# An antibody around a target's tryptophan

A tryptophan, with an aspartate beside it, marked the site on our target, a cyclophilin TM1367-like domain-containing protein from Pseudomonadota. The binder was an antibody Fv.

Target sequence: MRKLKISVGKVHLEVELLDTPTADAIYAAAPFESRAATWDGEVYFTIPVKAEREADARAVVELGELAYRVEGEAVVIAFAPTPASVGDEIRLAAPENIWAKGPVEPHAMLKIEPGELVKVEPVSA

Starting design: VH: EVQLVESGGGLVQPKGSLKLSCAASGFPGLPPSMNWVRQAPGKGLEWVARIIKLYGDSATYYADSVKDRFTISRDDSQSMLYLQMNNLKTEDTAMYYCVRLGVLVSDKNVGLVLDYWGQGTLVTVSA VL: DIQMTQSTSSLSASLGDRVTISCRASQDIDNQLNWYQQKPDGTVKVLIYYASSLQSGVPSRFSGSGSGTDYSLTISNLEQEDIATYFCQQYYDRPWTFGGGTKLEIK

Every structure and binding outcome here was computed, and none was measured. Numbering runs sequentially along each chain. Binder residues are labelled heavy or light; all others are the target's.

At the start, heavy CDR3 gathered around Trp39, Pro83 and Ala93, while heavy Ser33 and heavy Arg50 held Asp40. Each variant was built on the best design so far, the incumbent, and compared with it.

## Around Asp40 and Leu110

We began with heavy I52P+Y55H. The isoleucine had rested against Asp40, and the tyrosine against Leu63 and Ile90. In this binder, the pair reduced predicted binding. No reliable pose emerged. Proline may have distorted heavy CDR2, though either replacement could have been responsible.

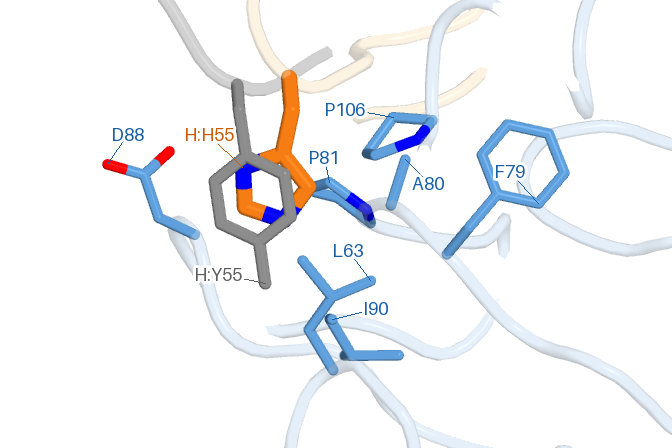
Heavy Y55H is shown near Leu63, Pro81 and Ile90, with the old side chain gray, the new one orange and target residues blue. Dashes in these pictures mark polar contacts in a single prediction; the text follows the consensus of the predictions, so the two can differ.

Heavy S33T+V103A replaced a serine hydrogen-bonded to Asp40 and a valine touching Trp39, Pro83 and Ala93. This variant showed poorer predicted binding. It could not be placed with confidence, so crowding near the aspartate and lost hydrophobic packing were only possibilities.

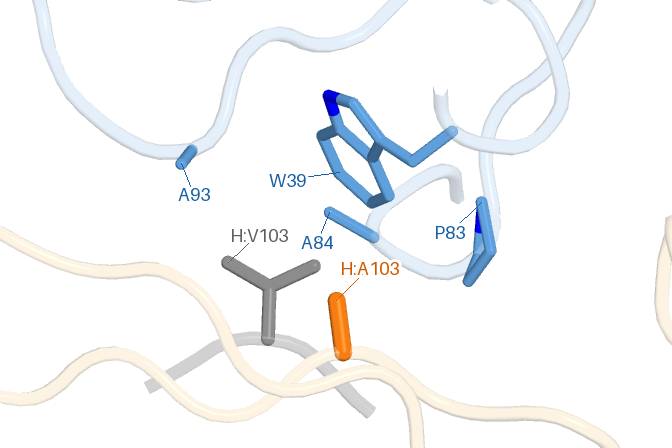
Heavy V103A is shown with target Trp39, Pro83, Ala84 and Ala93.

Heavy I52F+K108N changed the isoleucine on Asp40 and a lysine that grazed Glu71. Following these replacements, the binder was predicted to bind far more tightly, and it became the incumbent. The phenylalanine reached both Asp40 and Leu110, heavy Leu54 picked up Phe79, and the asparagine merely brushed Glu71 and Gly72. The ring plausibly filled the space better, but its share was not isolated.

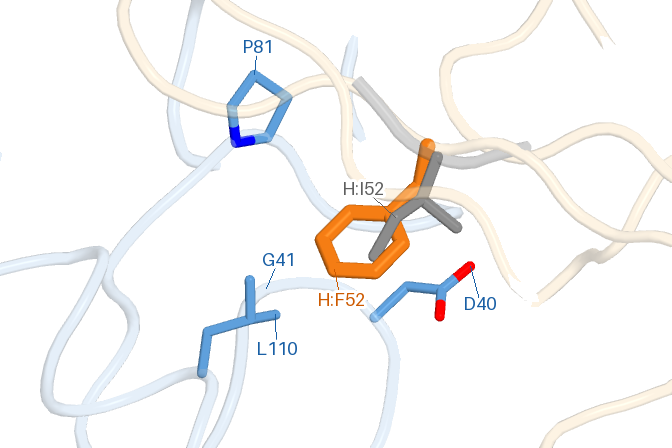
Heavy I52F is shown with target Asp40, Gly41, Pro81 and Leu110.

Heavy F52P then replaced that ring between Asp40 and Leu110. Carrying proline, the modelled binder bound far less readily, and no dependable pose was found. Proline offers less surface and restricts the backbone, so both packing and loop shape may have suffered.

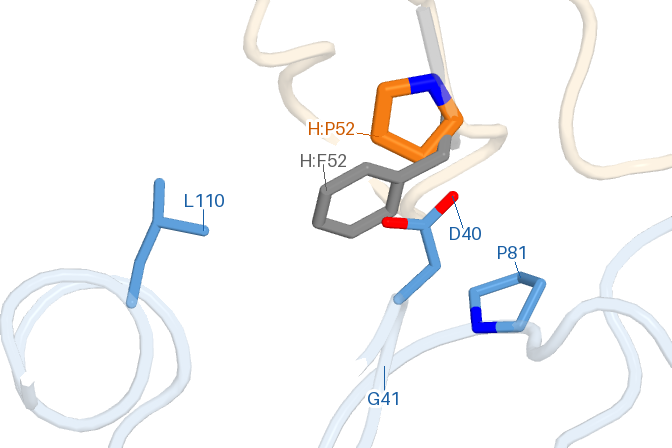
Heavy F52P is laid onto the earlier design's pose, beside target Asp40, Pro81 and Leu110.

## The margins of the site

Heavy L30F+Y55L exchanged a leucine without lasting target contact and the tyrosine on Leu63 and Ile90. With this pair, predicted affinity rose, and both replacements were kept. Heavy Leu55 settled against Pro81, heavy Phe30 found no steady partner, and heavy Leu54 let go of Phe79. The contacts did not clearly explain the gain.

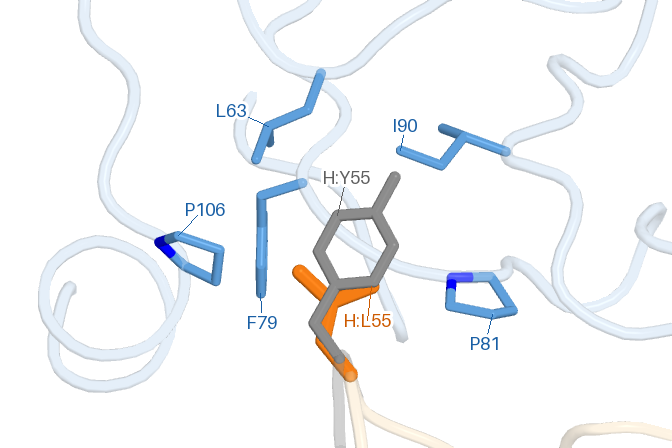
Heavy Y55L is shown with target Leu63, Phe79, Pro81 and Ile90.

Light P95K replaced a CDR3 proline that had no consistent contact with the target. Our calculations indicated that it strongly favored complex formation, and it joined the incumbent. The lysine made no steady contact either, but neighboring light Arg94 gained hydrogen bonds to the backbone of Leu110 and Ile112, and heavy Pro32 met Pro81. Meanwhile, heavy Lys53 lost a hydrogen bond to the Gly87 backbone, and light Asp93 left Pro114. Removing the proline may have let the loop present its arginine better.

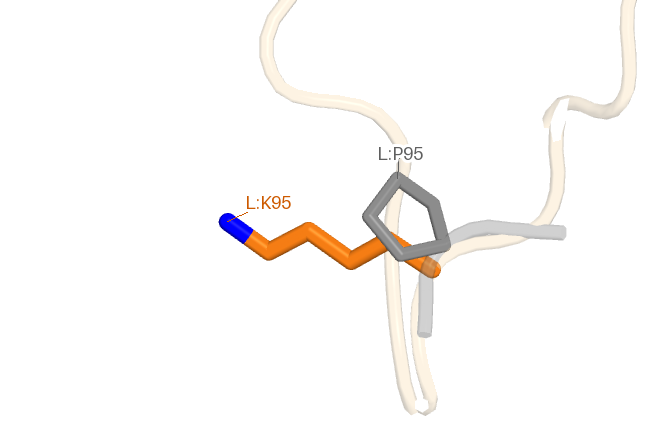
Light P95K is shown with no target residue close enough to draw.

## Heavy CDR3 at Trp39 and Pro83

Heavy G111R+L112Y altered a glycine that skimmed Trp39 and a leucine that leaned on it. In this binder, the pair sharply reduced predicted binding. The pose shifted: the arginine formed a salt bridge with Asp88, and the tyrosine touched Pro81 and hydrogen-bonded to its backbone. Elsewhere, contacts with Asp40, Glu71 and Ala93 were lost. The larger side chains probably did not fit the original arrangement.

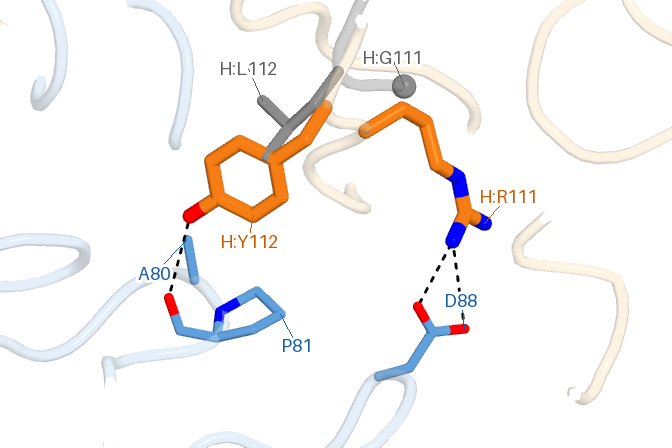
Heavy G111R+L112Y is shown near target Ala80, Pro81 and Asp88, with the old binder laid onto the new pose.

Heavy V103T put a hydroxyl where valine had nestled among Trp39, Pro83, Ala84 and Ala93. The variant showed essentially unchanged predicted binding, so the incumbent stayed. Threonine kept only Pro83 and Ala93, but heavy Ser33 reached Pro83 and heavy Lys53 regained its bond to Gly87. Those gains, and threonine's similar shape, may have offset the losses.

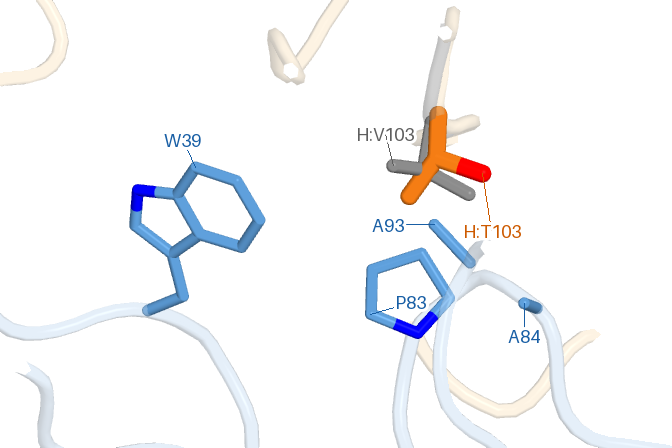
Heavy V103T is shown among target Trp39, Pro83, Ala84 and Ala93.

Heavy L101F+L112R replaced leucines lying on Pro83 and Trp39, respectively. Following this change, the binder was expected to bind far less tightly. The phenylalanine touched Trp39, Asp40 and Pro83, while the arginine lay against Trp39 and Tyr44, close to Arg69. Heavy Val103 lost Pro83, and heavy Val110 traded Trp39 for Ala93. Charge repulsion and crowding were both plausible causes.

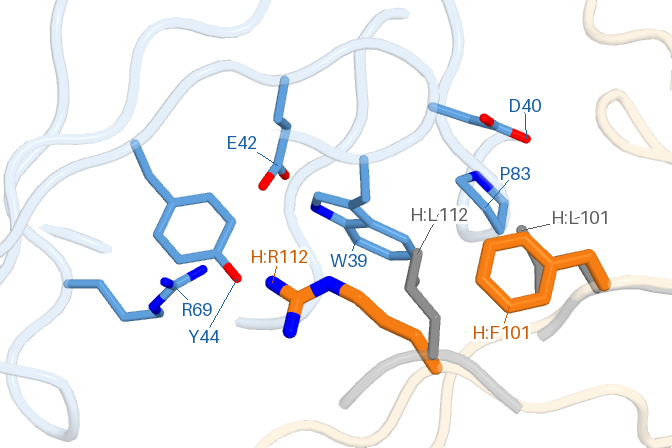
Heavy L101F+L112R is shown with target Trp39, Asp40, Tyr44, Arg69 and Pro83.

## Between Asp40 and Pro81

Heavy S33K replaced the serine that touched and hydrogen-bonded to Asp40. With lysine there, the modelled binder engaged the target far less readily. No trustworthy pose remained. Although its charge complemented the aspartate, lysine was probably too long for a spot where heavy Arg50 already supplied a salt bridge.

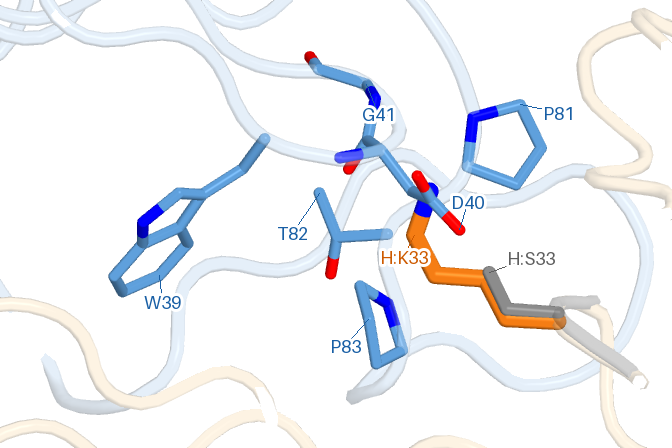
Heavy S33K is laid onto the earlier design's pose, near target Trp39, Asp40 and Pro83.

Heavy F52R+V110P changed the ring on Asp40 and Leu110 and a valine on Trp39 and Arg69. With these replacements, computed affinity fell. The arginine made a salt bridge to Asp40 and a hydrogen bond to the Pro81 backbone, but gave up Leu110. The proline kept the valine's partners and added Ala93. Heavy Pro32, heavy Ser33 and heavy Val103 each lost a contact, suggesting that the new polar bonds did not repay the disturbed packing.

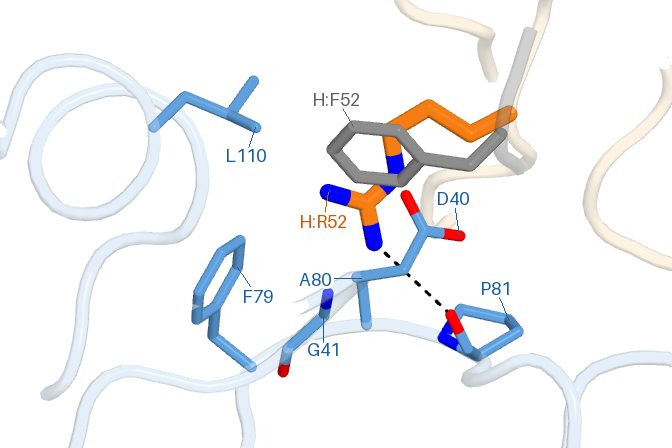
Heavy F52R is shown with target Asp40, Pro81 and Leu110.

Heavy F52H+L112S changed the same ring, together with the leucine on Trp39. Our calculations indicated that the pair was roughly neutral toward complex formation, and it was not kept. Histidine left Leu110 but stayed on Asp40, hydrogen-bonding to the backbone of Gly41 and Pro81. Serine scarcely reached Trp39. A compact ring with new hydrogen bonds may have compensated for the lost hydrophobic contact.

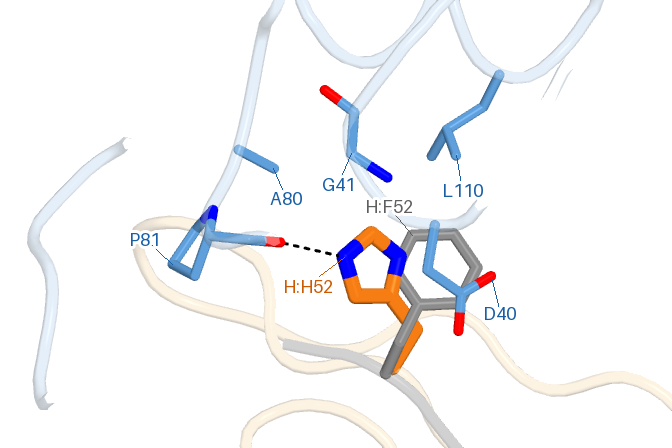
Heavy F52H is shown with target Asp40, Gly41, Pro81 and Leu110.

## The acidic residues Glu71 and Asp88

Heavy D107L replaced an aspartate in glancing contact with Glu71. In this binder, it did not appreciably alter predicted binding, and the incumbent remained. Leucine touched Glu71 just as lightly, so the position was probably too peripheral to matter much.

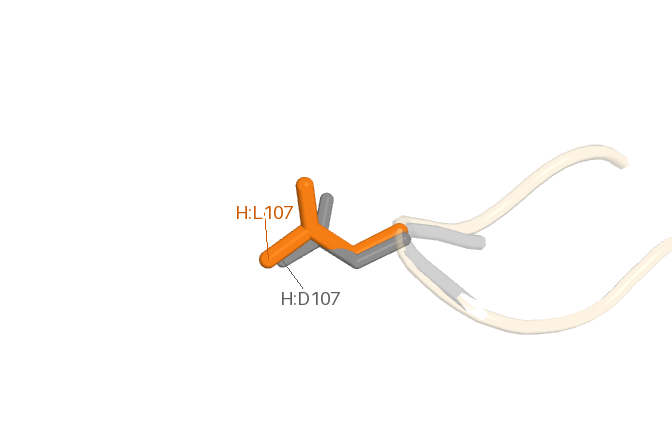
Heavy D107L is shown with no target residue near enough to draw.

Heavy K53Y+V105Y replaced a lysine that lay on Pro81 and paired with Asp88, and a valine against Glu71 and Ala93. This variant showed much poorer predicted binding. Heavy Tyr53 kept both partners, with a hydrogen bond in place of the salt bridge. Heavy Tyr105 hydrogen-bonded to Glu71 and Glu96 and covered Ala93 and Ala94, while heavy Val103 lost Ala93. The missing charge pair, the added bulk, or both may have outweighed the new bonds.

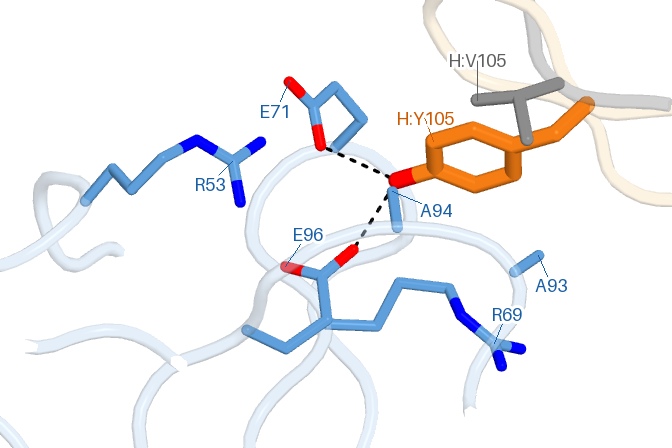
Heavy V105Y is shown with target Glu71, Ala93, Ala94 and Glu96.

## From Leu110 across to Trp39

Heavy L54M+L101N exchanged leucines resting on Leu110 and Pro83. Following these replacements, the binder was predicted to bind about as tightly as the incumbent, which stayed. Both contacts survived. Methionine added Phe79, Pro106 and His107, asparagine hydrogen-bonded to Asp40, and light Tyr91 settled on Trp39. The costs of ordering a flexible side chain and burying an amide may have cancelled these additions.

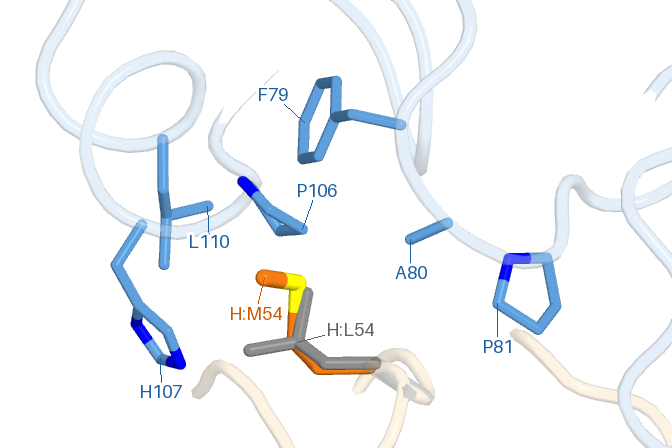
Heavy L54M is shown with target Phe79, Pro106, His107 and Leu110.

Heavy F52Y + light Y91R altered the phenylalanine on Asp40 and Leu110 and a tyrosine that just reached Trp39. So modified, the binder was predicted to bind less readily. Heavy Tyr52 kept only Asp40, and heavy Ser33 lost its packing there. Light Arg91 lay on Trp39 and hydrogen-bonded to the Thr38 backbone, while light Gln32 bonded to Tyr44. Either replacement might have loosened the fit around the aspartate.

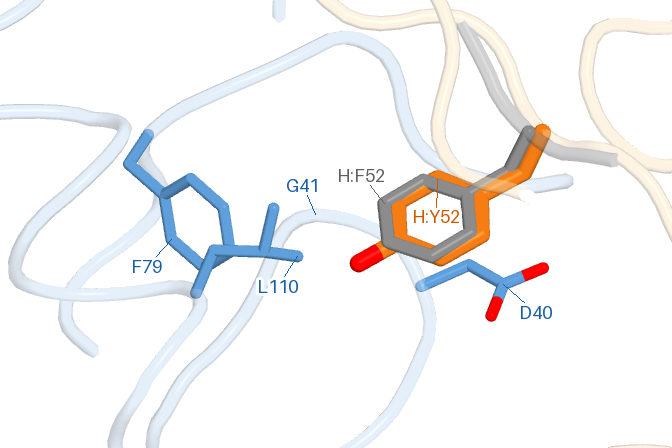
Heavy F52Y is shown with target Asp40, Gly41, Phe79 and Leu110.

## The whole interface

The best design carried heavy L30F+I52F+Y55L+K108N and light P95K. It was predicted to bind far better than the start, with a confidently modelled interface.

Final design: VH: EVQLVESGGGLVQPKGSLKLSCAASGFPGFPPSMNWVRQAPGKGLEWVARIFKLLGDSATYYADSVKDRFTISRDDSQSMLYLQMNNLKTEDTAMYYCVRLGVLVSDNNVGLVLDYWGQGTLVTVSA VL: DIQMTQSTSSLSASLGDRVTISCRASQDIDNQLNWYQQKPDGTVKVLIYYASSLQSGVPSRFSGSGSGTDYSLTISNLEQEDIATYFCQQYYDRKWTFGGGTKLEIK

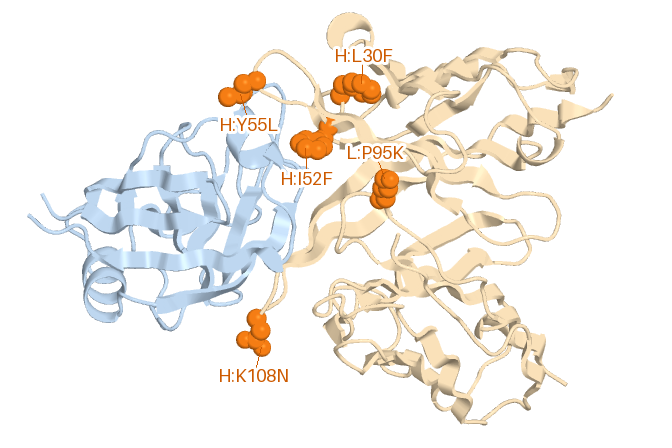
The whole final complex is shown with the target pale blue, the binder pale orange and side chains that differ from the start as orange spheres.

What did this target want from a binder? At Asp40, the predictions favored a small hydrogen-bonding residue at heavy 33, beside the salt bridge from heavy Arg50, which was never varied. Heavy 52 suited a compact ring: phenylalanine reached Leu110, and histidine was tolerated in one pair.

Across Trp39, Pro83 and Ala93, the favored design used modest aliphatic side chains at heavy 101, 103, 105, 110 and 112, although small polar ones were tolerated at heavy 101, 103 and 112. Around them, heavy Leu54 and heavy Leu55 covered Leu110 and Pro81, heavy Lys53 paired with Asp88, and light Arg94 held the target backbone once its neighboring proline had become lysine.

The predictions disfavored proline at heavy 52 and lysine at heavy 33. They also disfavored combinations that put bulky aromatics or arginine into the contact face of heavy CDR3, or that bought new polar bonds at the expense of existing packing.